User: The target is a DUF3791 domain-containing protein from Clostridium, or possibly one domain of it: MCIEDNIIQLQVIMSSYLITRWRITPKTFIEKDEKYNILRYIRLCYEPFHLTGEEGIAEDIEEFIRERGGDI

The starting binder is a nanobody, numbered sequentially along its chain: QVQLQESGGGLVQAGGSLRLSCAASGRTRSILLMGWFRQAPGKEREFVAAVRRSKNTAYYADSVKGRFTISRDNAKNTVFLQMNSLKPEDTAVYYCAGVVLGDDGNPSPPTLYWGKGTQVTVSS

Backbone model:
Amino acid sequence: MCIEDNIIQLQVIMSSYLITRWRITPKTFIEKDEKYNILRYIRLCYEPFHLTGEEGIAEDIEEFIRERGGDI
Amino acid sequence: QVQLQESGGGLVQAGGSLRLSCAASGRTRSILLMGWFRQAPGKEREFVAAVRRSKNTAYYADSVKGRFTISRDNAKNTVFLQMNSLKPEDTAVYYCAGVVLGDDGNPSPPTLYWGKGTQVTVSS
Repeated sequence: MCIEDNIIQLQVIMSSYLITRWRITPKTFIEKDEKYNILRYIRLCYEPFHLTGEEGIAEDIEEFIRERGGDI
Repeated sequence: QVQLQESGGGLVQAGGSLRLSCAASGRTRSILLMGWFRQAPGKEREFVAAVRRSKNTAYYADSVKGRFTISRDNAKNTVFLQMNSLKPEDTAVYYCAGVVLGDDGNPSPPTLYWGKGTQVTVSS
């Protein structure tokens, strides 16, 4: 599995995790991603993120959104 | 625009220590995550360590855990990598990297910035 496949897999895992954690729909997640570039952030941070569990990554992403003035 | 400048590289004997610094300039308030990658000749660039601005959360590659410590001085917009118990396999060019938030106007995607690198050579 190439590095690109691994990045996409992490993006999929975290999308599913965040939808559950935030108690939102997939549609709402897509809207948040369009606004905040969540999937791109996961891609840029792949190397540290894949060494960490989903909860730690989610906490990082929540802070990323807050730094852009957003709500969860 | 953000610029990253590494310093502190050099030649050291196995078992020795070095401290790398990476100074950020430009739109430094927008830098959320800073860290280090390294690349040895003939090898792919590999992750070493990273630290967030607002939390004391640090990430480490398994190969450096317990020997390297990353820290960040937000007032000086500088990140440090303390490298102890150095081994010849730590020989590489060390690159500072930063994840920078986009502008607040039209939402811009975050961007990854790279320094020019600093050479670390560990002799046996």

Where do they meet?

Advisor: The site is mostly helical. Target Y41, L44, C45, P48, F49 and F64 offer nonpolar surface, alongside acidic D60, E63 and E67 and basic R40 and R68. The nanobody uses all its CDR loops, while framework F37 and F47 rest against target E47. Every structure and outcome here is a model's prediction, plausible but untested by experiment.

User: Does R29->S + T111->E strengthen the binder's hold?

Advisor: R29 in CDR1 has no steady target contact, and T111 in CDR3 only grazes target R40 and L44. Yes, predicted binding strengthens, making this the current lead. S29 and E111 touch no more than their predecessors, though binder K55 now meets target E63. Glutamate may suit the positive R40 nearby, but neither swap is isolated.

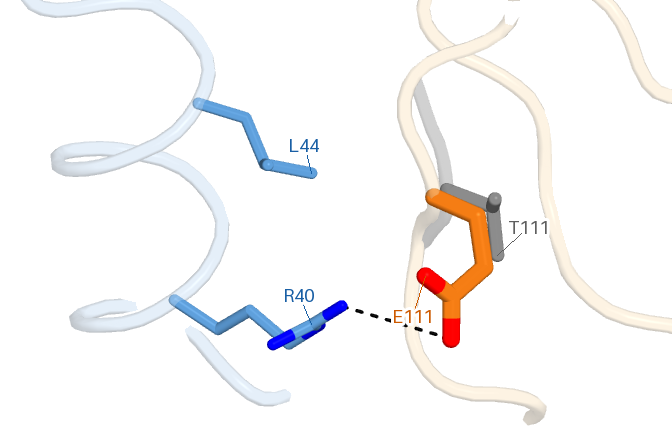
T111->E beside target R40 and L44, with the old side chain gray, the new one orange and target residues blue. The close-ups each come from a single predicted structure, whose polar contacts are dashed; the text follows the consensus of the predictions, so the two can differ.

User: Does L112->M improve complementarity?

Advisor: L112 in CDR3 just brushes target L44. No, modelled binding is essentially unchanged, so the lead stands. Methionine settles against L44, but binder P110 loses its packing with target N37, perhaps cancelling the gain.

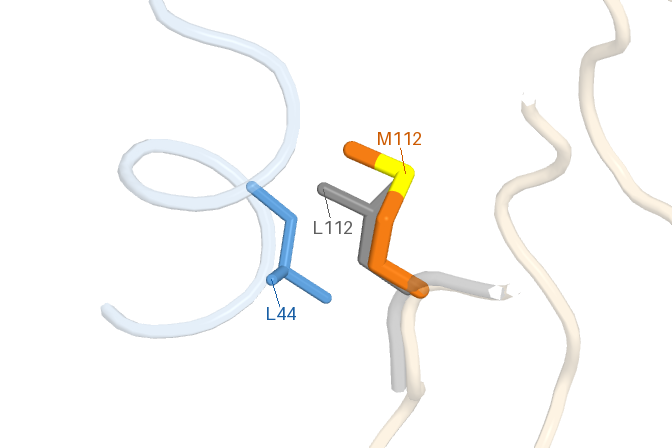
L112->M beside target L44.

User: What is the expected outcome of L101->E + P107->M?

Advisor: Both are in CDR3. L101 lies against target R68, while P107 contacts target K35, Y36 and R68, with a backbone hydrogen bond to R68. Binding is likely comparable to the current lead, which stays. Both new residues make only glancing contact, suggesting the old packing is dispensable here or compensated elsewhere.

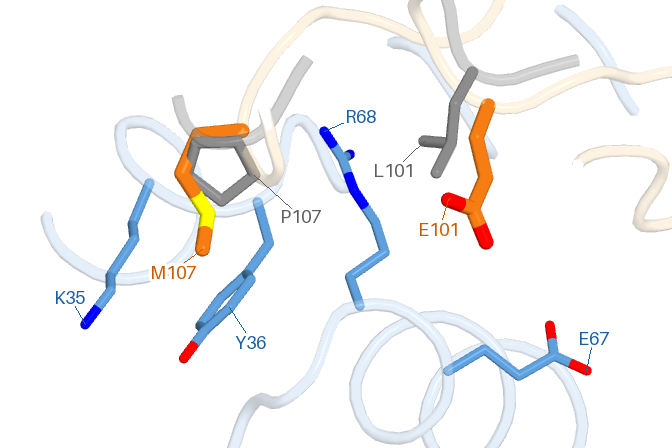
L101->E + P107->M with target K35, Y36, E67 and R68.

User: Is L32->M + K55->R a downgrade?

Advisor: L32 in CDR1 rests on target F64, and K55 in CDR2 on target E63. Yes, it is a predicted downgrade. M32 spreads across E63, F64 and E67, while R55 nearly leaves E63. Binder R52 shifts a salt bridge from E67 to E63, and binder S54 loses its hydrogen bond to E67. Disturbing this polar network may be the cost.

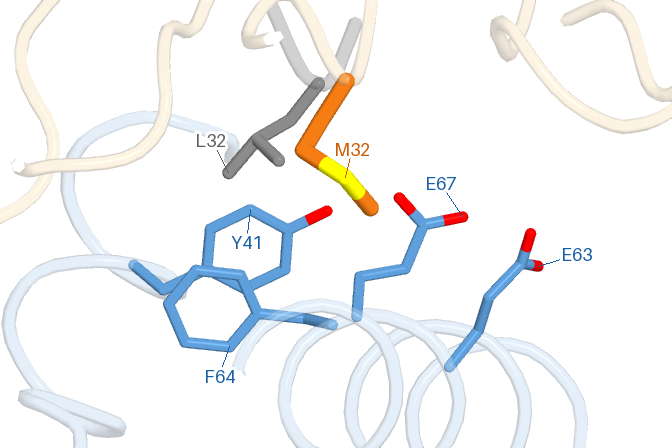
L32->M with target Y41, E63, F64 and E67.

User: If I introduce R52->F, what happens to binding?

Advisor: R52 in CDR2 hydrogen-bonds to target Y41, lies along E63, and forms salt bridges with D60 and E67. Predicted binding stays put, as does the lead. Phenylalanine instead contacts target C45, P48, F49 and D60, and binder L33 and A50 gain contact with P48. Nonpolar packing seems to offset the lost polar bonds.

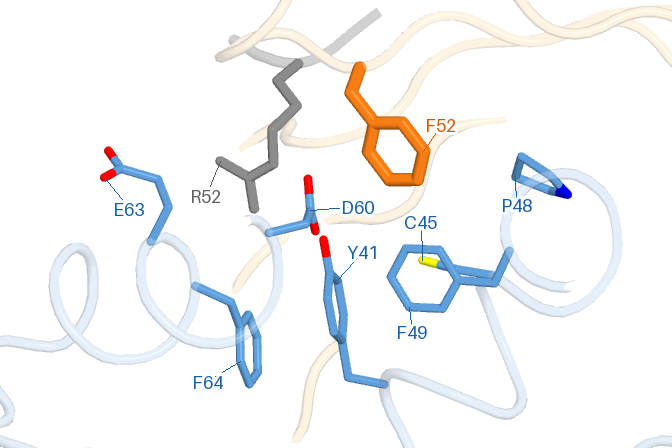
R52->F with target Y41, C45, P48, F49, D60, E63 and F64.

User: Does R52->N + P110->H strengthen the hold?

Advisor: R52 ties into the target's acidic patch. P110 in CDR3 nestles among target N37, R40, Y41, L44 and F64, its backbone hydrogen-bonding to R40. No, predicted binding gets weaker. N52 hydrogen-bonds to E63 but cannot form salt bridges. H110 bonds to the backbone of target Y36 and N37 but gives up packing with R40 and L44. Either loss could be responsible.

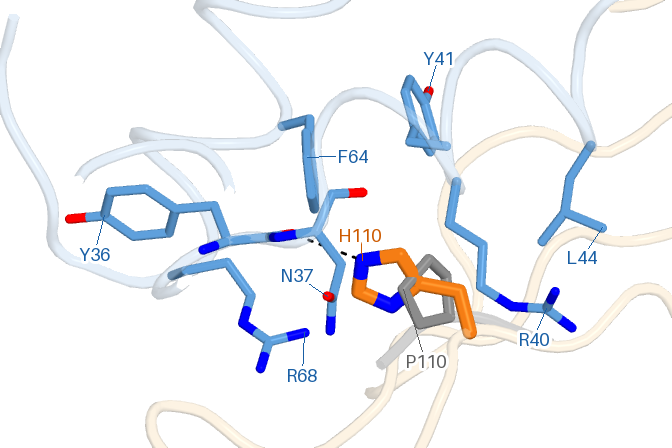
P110->H with target Y36, N37, R40, Y41, L44, F64 and R68.

User: Does L32->A improve the fit?

Advisor: L32 leans on target F64. Yes, modelled binding improves, and this becomes the current lead. Alanine merely skims target E67, but binder S54 gains packing with target E63, and binder L101 with E67. A smaller side chain probably lets its neighbours settle closer.

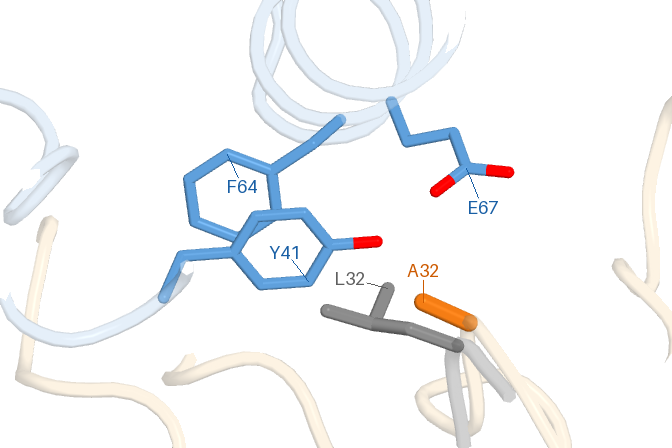
L32->A with target Y41, F64 and E67.

User: What should I expect from L112->Y?

Advisor: L112 has only slight contact with target L44. Binding is likely impaired relative to the lead. Tyrosine does pack against L44, so the contacts don't explain the decline. As with methionine, touching L44 more from here brings no predicted benefit.

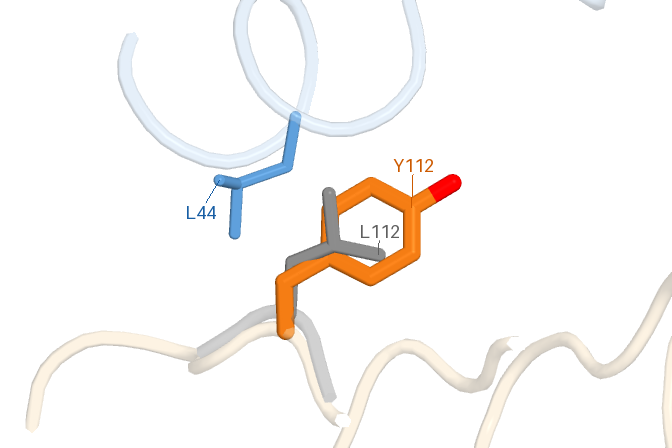
L112->Y beside target L44.

User: Should A58->T + L101->G count as a downgrade?

Advisor: A58 in CDR2 makes no lasting target contact, while L101 covers target F64, E67 and R68. No, it is a predicted upgrade and the new lead. T58 stays off the target. The backbones of G101 and binder S30 now hydrogen-bond to R68, while binder S108 loses that bond, and binder A32 reaches F64. Removing leucine plausibly makes room for this arrangement, though T58 may contribute.

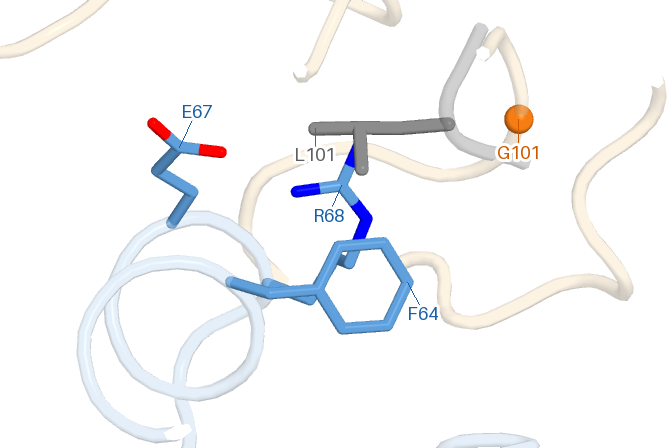
L101->G with target F64, E67 and R68.

User: What happens with G101->M + S108->H?

Advisor: G101 bonds to target R68 through its backbone, and S108 in CDR3 grazes target N37. Predicted binding decreases. M101 restores leucine-like packing on F64, E67 and R68, and H108 only brushes R68. The backbone bonds from binder positions 30 and 101 to R68 disappear, suggesting they are worth more than that packing.

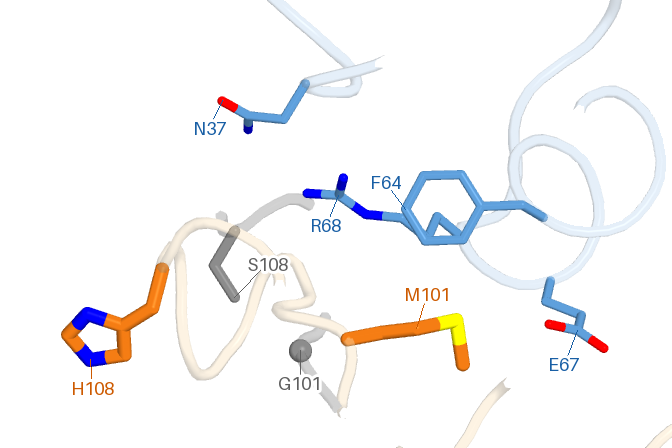
G101->M + S108->H with target N37, F64, E67 and R68.

User: Does G102->L strengthen binding?

Advisor: G102 in CDR3 also offers its backbone to target R68. No, binding is predicted to weaken. Leucine hardly reaches R68, and binder D104 and G105 lose their backbone bonds to the backbone of target E67 and R68. Glycine probably permits a loop shape that leucine cannot adopt.

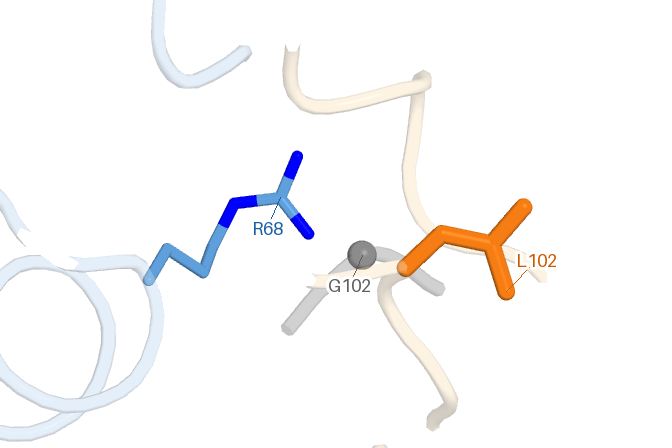
G102->L beside target R68.

User: Does L33->R + P109->S improve complementarity?

Advisor: L33 in CDR1 lightly touches target Y41, C45, P48 and D60, and P109 in CDR3 rests on target N37. No, modelled binding worsens sharply. R33 bonds to target Y41, D60 and E67, while binder R52 loses its links to Y41 and E67. S109 barely reaches N37 and R40. The arginines may compete for the same partners, and losing proline may loosen CDR3.

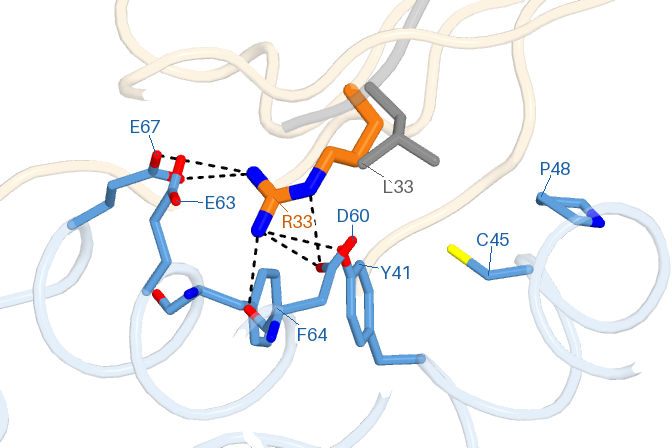
L33->R with target Y41, C45, P48, D60, E63, F64 and E67.

User: What is the outlook for R52->F + P107->K?

Advisor: R52 links target Y41, D60 and E67, and P107 sits against target K35 and Y36. Binding is likely to be severely impaired. F52 contacts only target F49 and D60, binder S54 loses its hydrogen bonds to target E63 and E67, and K107 just skims target R68. Since R52->F is neutral on an earlier lead, either lysine is unwelcome near basic K35 and R68, or this lead depends more on R52.

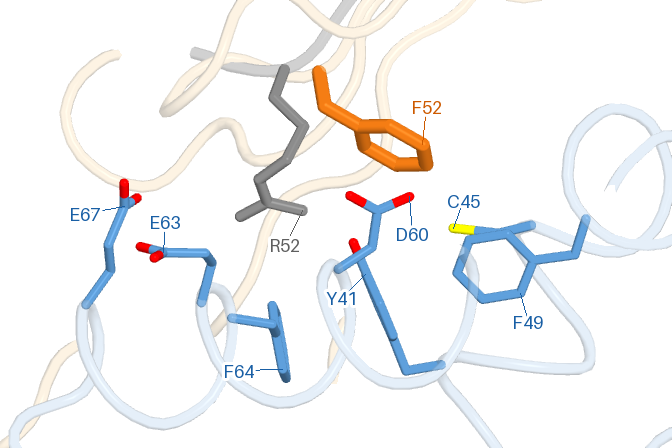
R52->F with target Y41, C45, F49, D60, E63, F64 and E67.

User: Is G101->D + P110->I a step down?

Advisor: G101 holds target R68 by its backbone, and P110 fills the space among target N37, R40, Y41, L44 and F64. Yes, the prediction is a downgrade. D101 forms a salt bridge with R68, and I110 retains packing with Y41, L44 and F64. However, binder S30, D104 and G105 lose their backbone bonds around E67 and R68, which the new charge pairing apparently cannot replace.

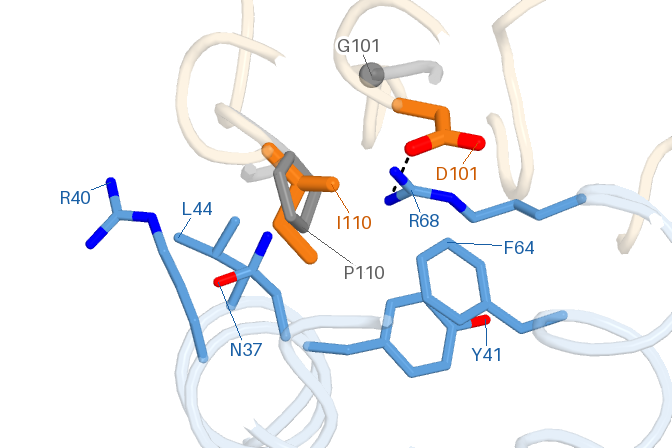
G101->D + P110->I with target N37, R40, Y41, L44, F64 and R68.

User: And if I make G101->I + P110->V?

Advisor: The starting point is the same, with G101 bonded to target R68 and P110 broadly packed. Computed binding drops. I101 lies on target F64 and R68, but the backbone bonds from binder positions 30 and 101 to R68 vanish. V110 keeps its bond to target R40 yet packs only against L44. Both swaps plausibly contribute.

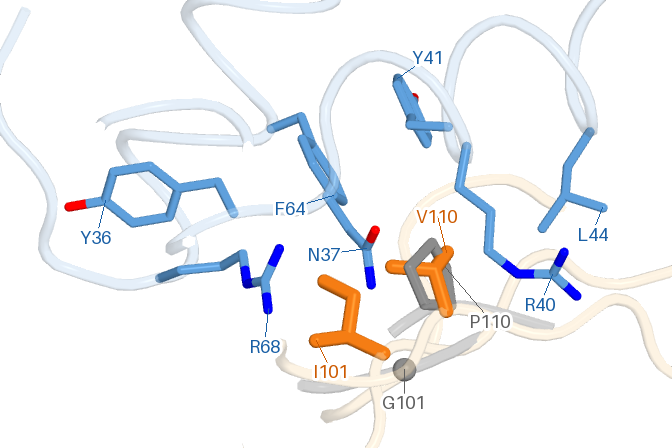
G101->I + P110->V with target Y36, N37, R40, Y41, L44, F64 and R68.

User: Does Y59->R + P110->G tighten the hold?

Advisor: Y59 in CDR2 covers target P48, F49 and T52 and hydrogen-bonds to D60, while P110 sits against target Y41 and its neighbours. No, predicted binding is far weaker. The model cannot place this variant reliably, so its contacts are unknown. Removing well-packed rings from separate parts of the interface may leave too little to position it.

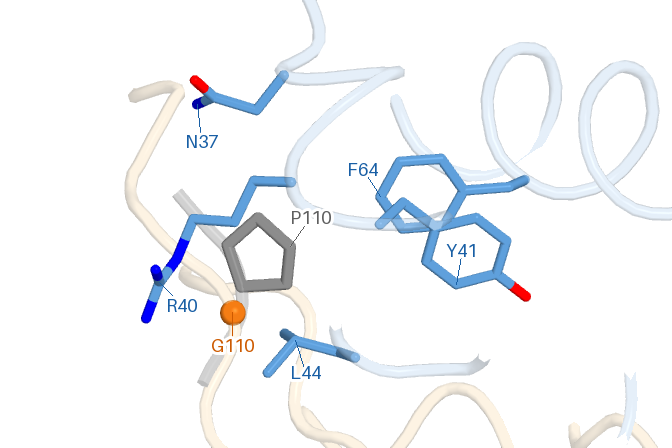
P110->G with target N37, R40, Y41, L44 and F64.

User: Does R52->Y give a better fit?

Advisor: R52 pairs with target D60 and E67 and hydrogen-bonds to Y41. No, modelled binding is much worse. Tyrosine contacts target F49 and D60 without those bonds, and binder S54 loses its grip on E67. With no other swap involved, this suggests the current lead relies on arginine's polar network, although the earlier lead tolerates phenylalanine.

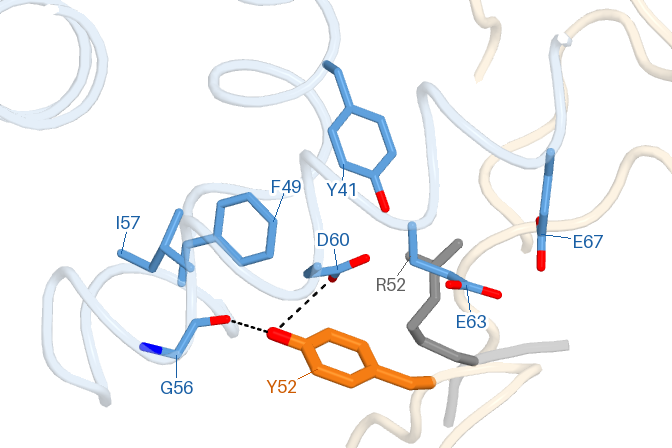
R52->Y with target Y41, F49, G56, I57, D60, E63 and E67.

User: How is S54->R + Y59->F expected to fare?

Advisor: S54 in CDR2 hydrogen-bonds to target E63 and E67, and Y59 to target D60. Binding is likely impaired. R54 lies against E67 without forming a salt bridge. F59 preserves the packing on target P48, F49 and T52 but cannot bond to D60. The missing hydroxyls probably matter, though their shares cannot be separated.

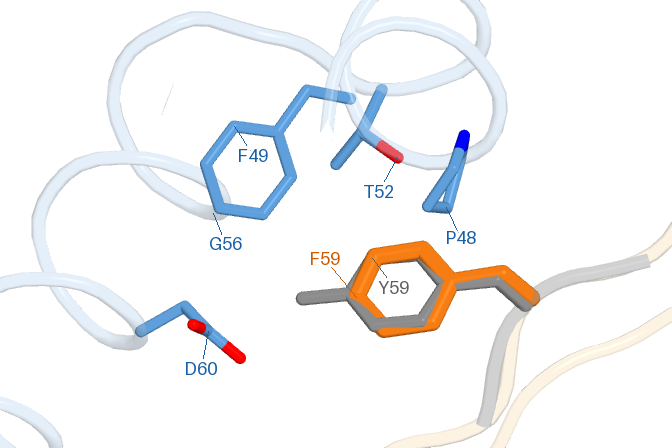
Y59->F with target P48, F49, T52, G56 and D60.

User: Would R52->T + Y59->M be a downgrade?

Advisor: Both old residues bond to target D60, with R52 also holding Y41 and E67, and Y59 covering P48, F49 and T52. Yes, a large one is predicted. Threonine scarcely reaches D60, methionine packs only on P48, and binder G101 loses its bond to target R68. D60 is left without either partner, a likely part of the cost.

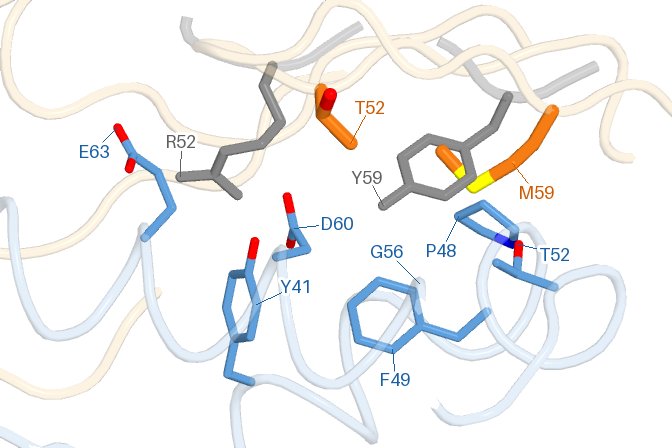
R52->T + Y59->M with target Y41, P48, F49, T52, G56, D60 and E63.

User: Which design is best overall?

Advisor: The lead carrying R29->S + L32->A + A58->T + L101->G + T111->E is predicted to bind far better than the start, with a confidently modelled interface: QVQLQESGGGLVQAGGSLRLSCAASGRTSSIALMGWFRQAPGKEREFVAAVRRSKNTTYYADSVKGRFTISRDNAKNTVFLQMNSLKPEDTAVYYCAGVVGGDDGNPSPPELYWGKGTQVTVSS

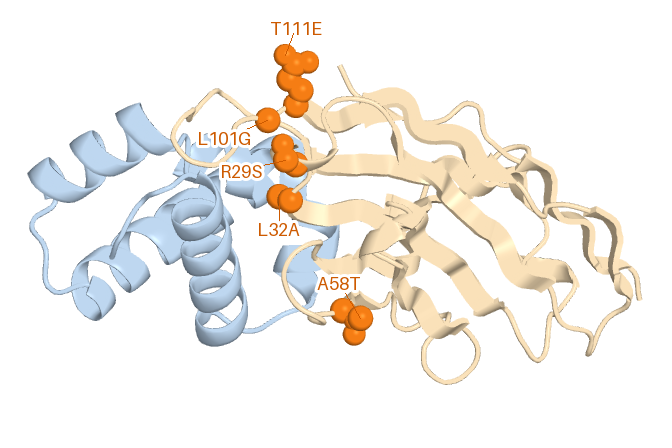
The final complex, with the target pale blue, the binder pale orange and side chains that differ from the start as orange spheres.

User: What does this target want from a binder?

Advisor: At the target's acidic patch, the predictions favor binder R52 pairing with D60 and E67, a small hydroxyl at binder 54 for E63 and E67, and binder Y59 bonding to D60 while covering P48 and F49. On the nonpolar face, they favor keeping binder P110 against Y41, L44 and F64, supported by binder V99, with framework F47 over P48 and L51.

Around target F64, E67 and R68, they favor small residues: alanine at binder 32 and glycines at 101 and 102, which appear to let the backbone make the bonds. They weigh against bulk there, tyrosine at binder 52 or 112, and, less certainly because the swaps are paired, added positive charge at 33, 54 or 107. In these models, a new contact tends not to pay when it displaces existing hydrogen bonds.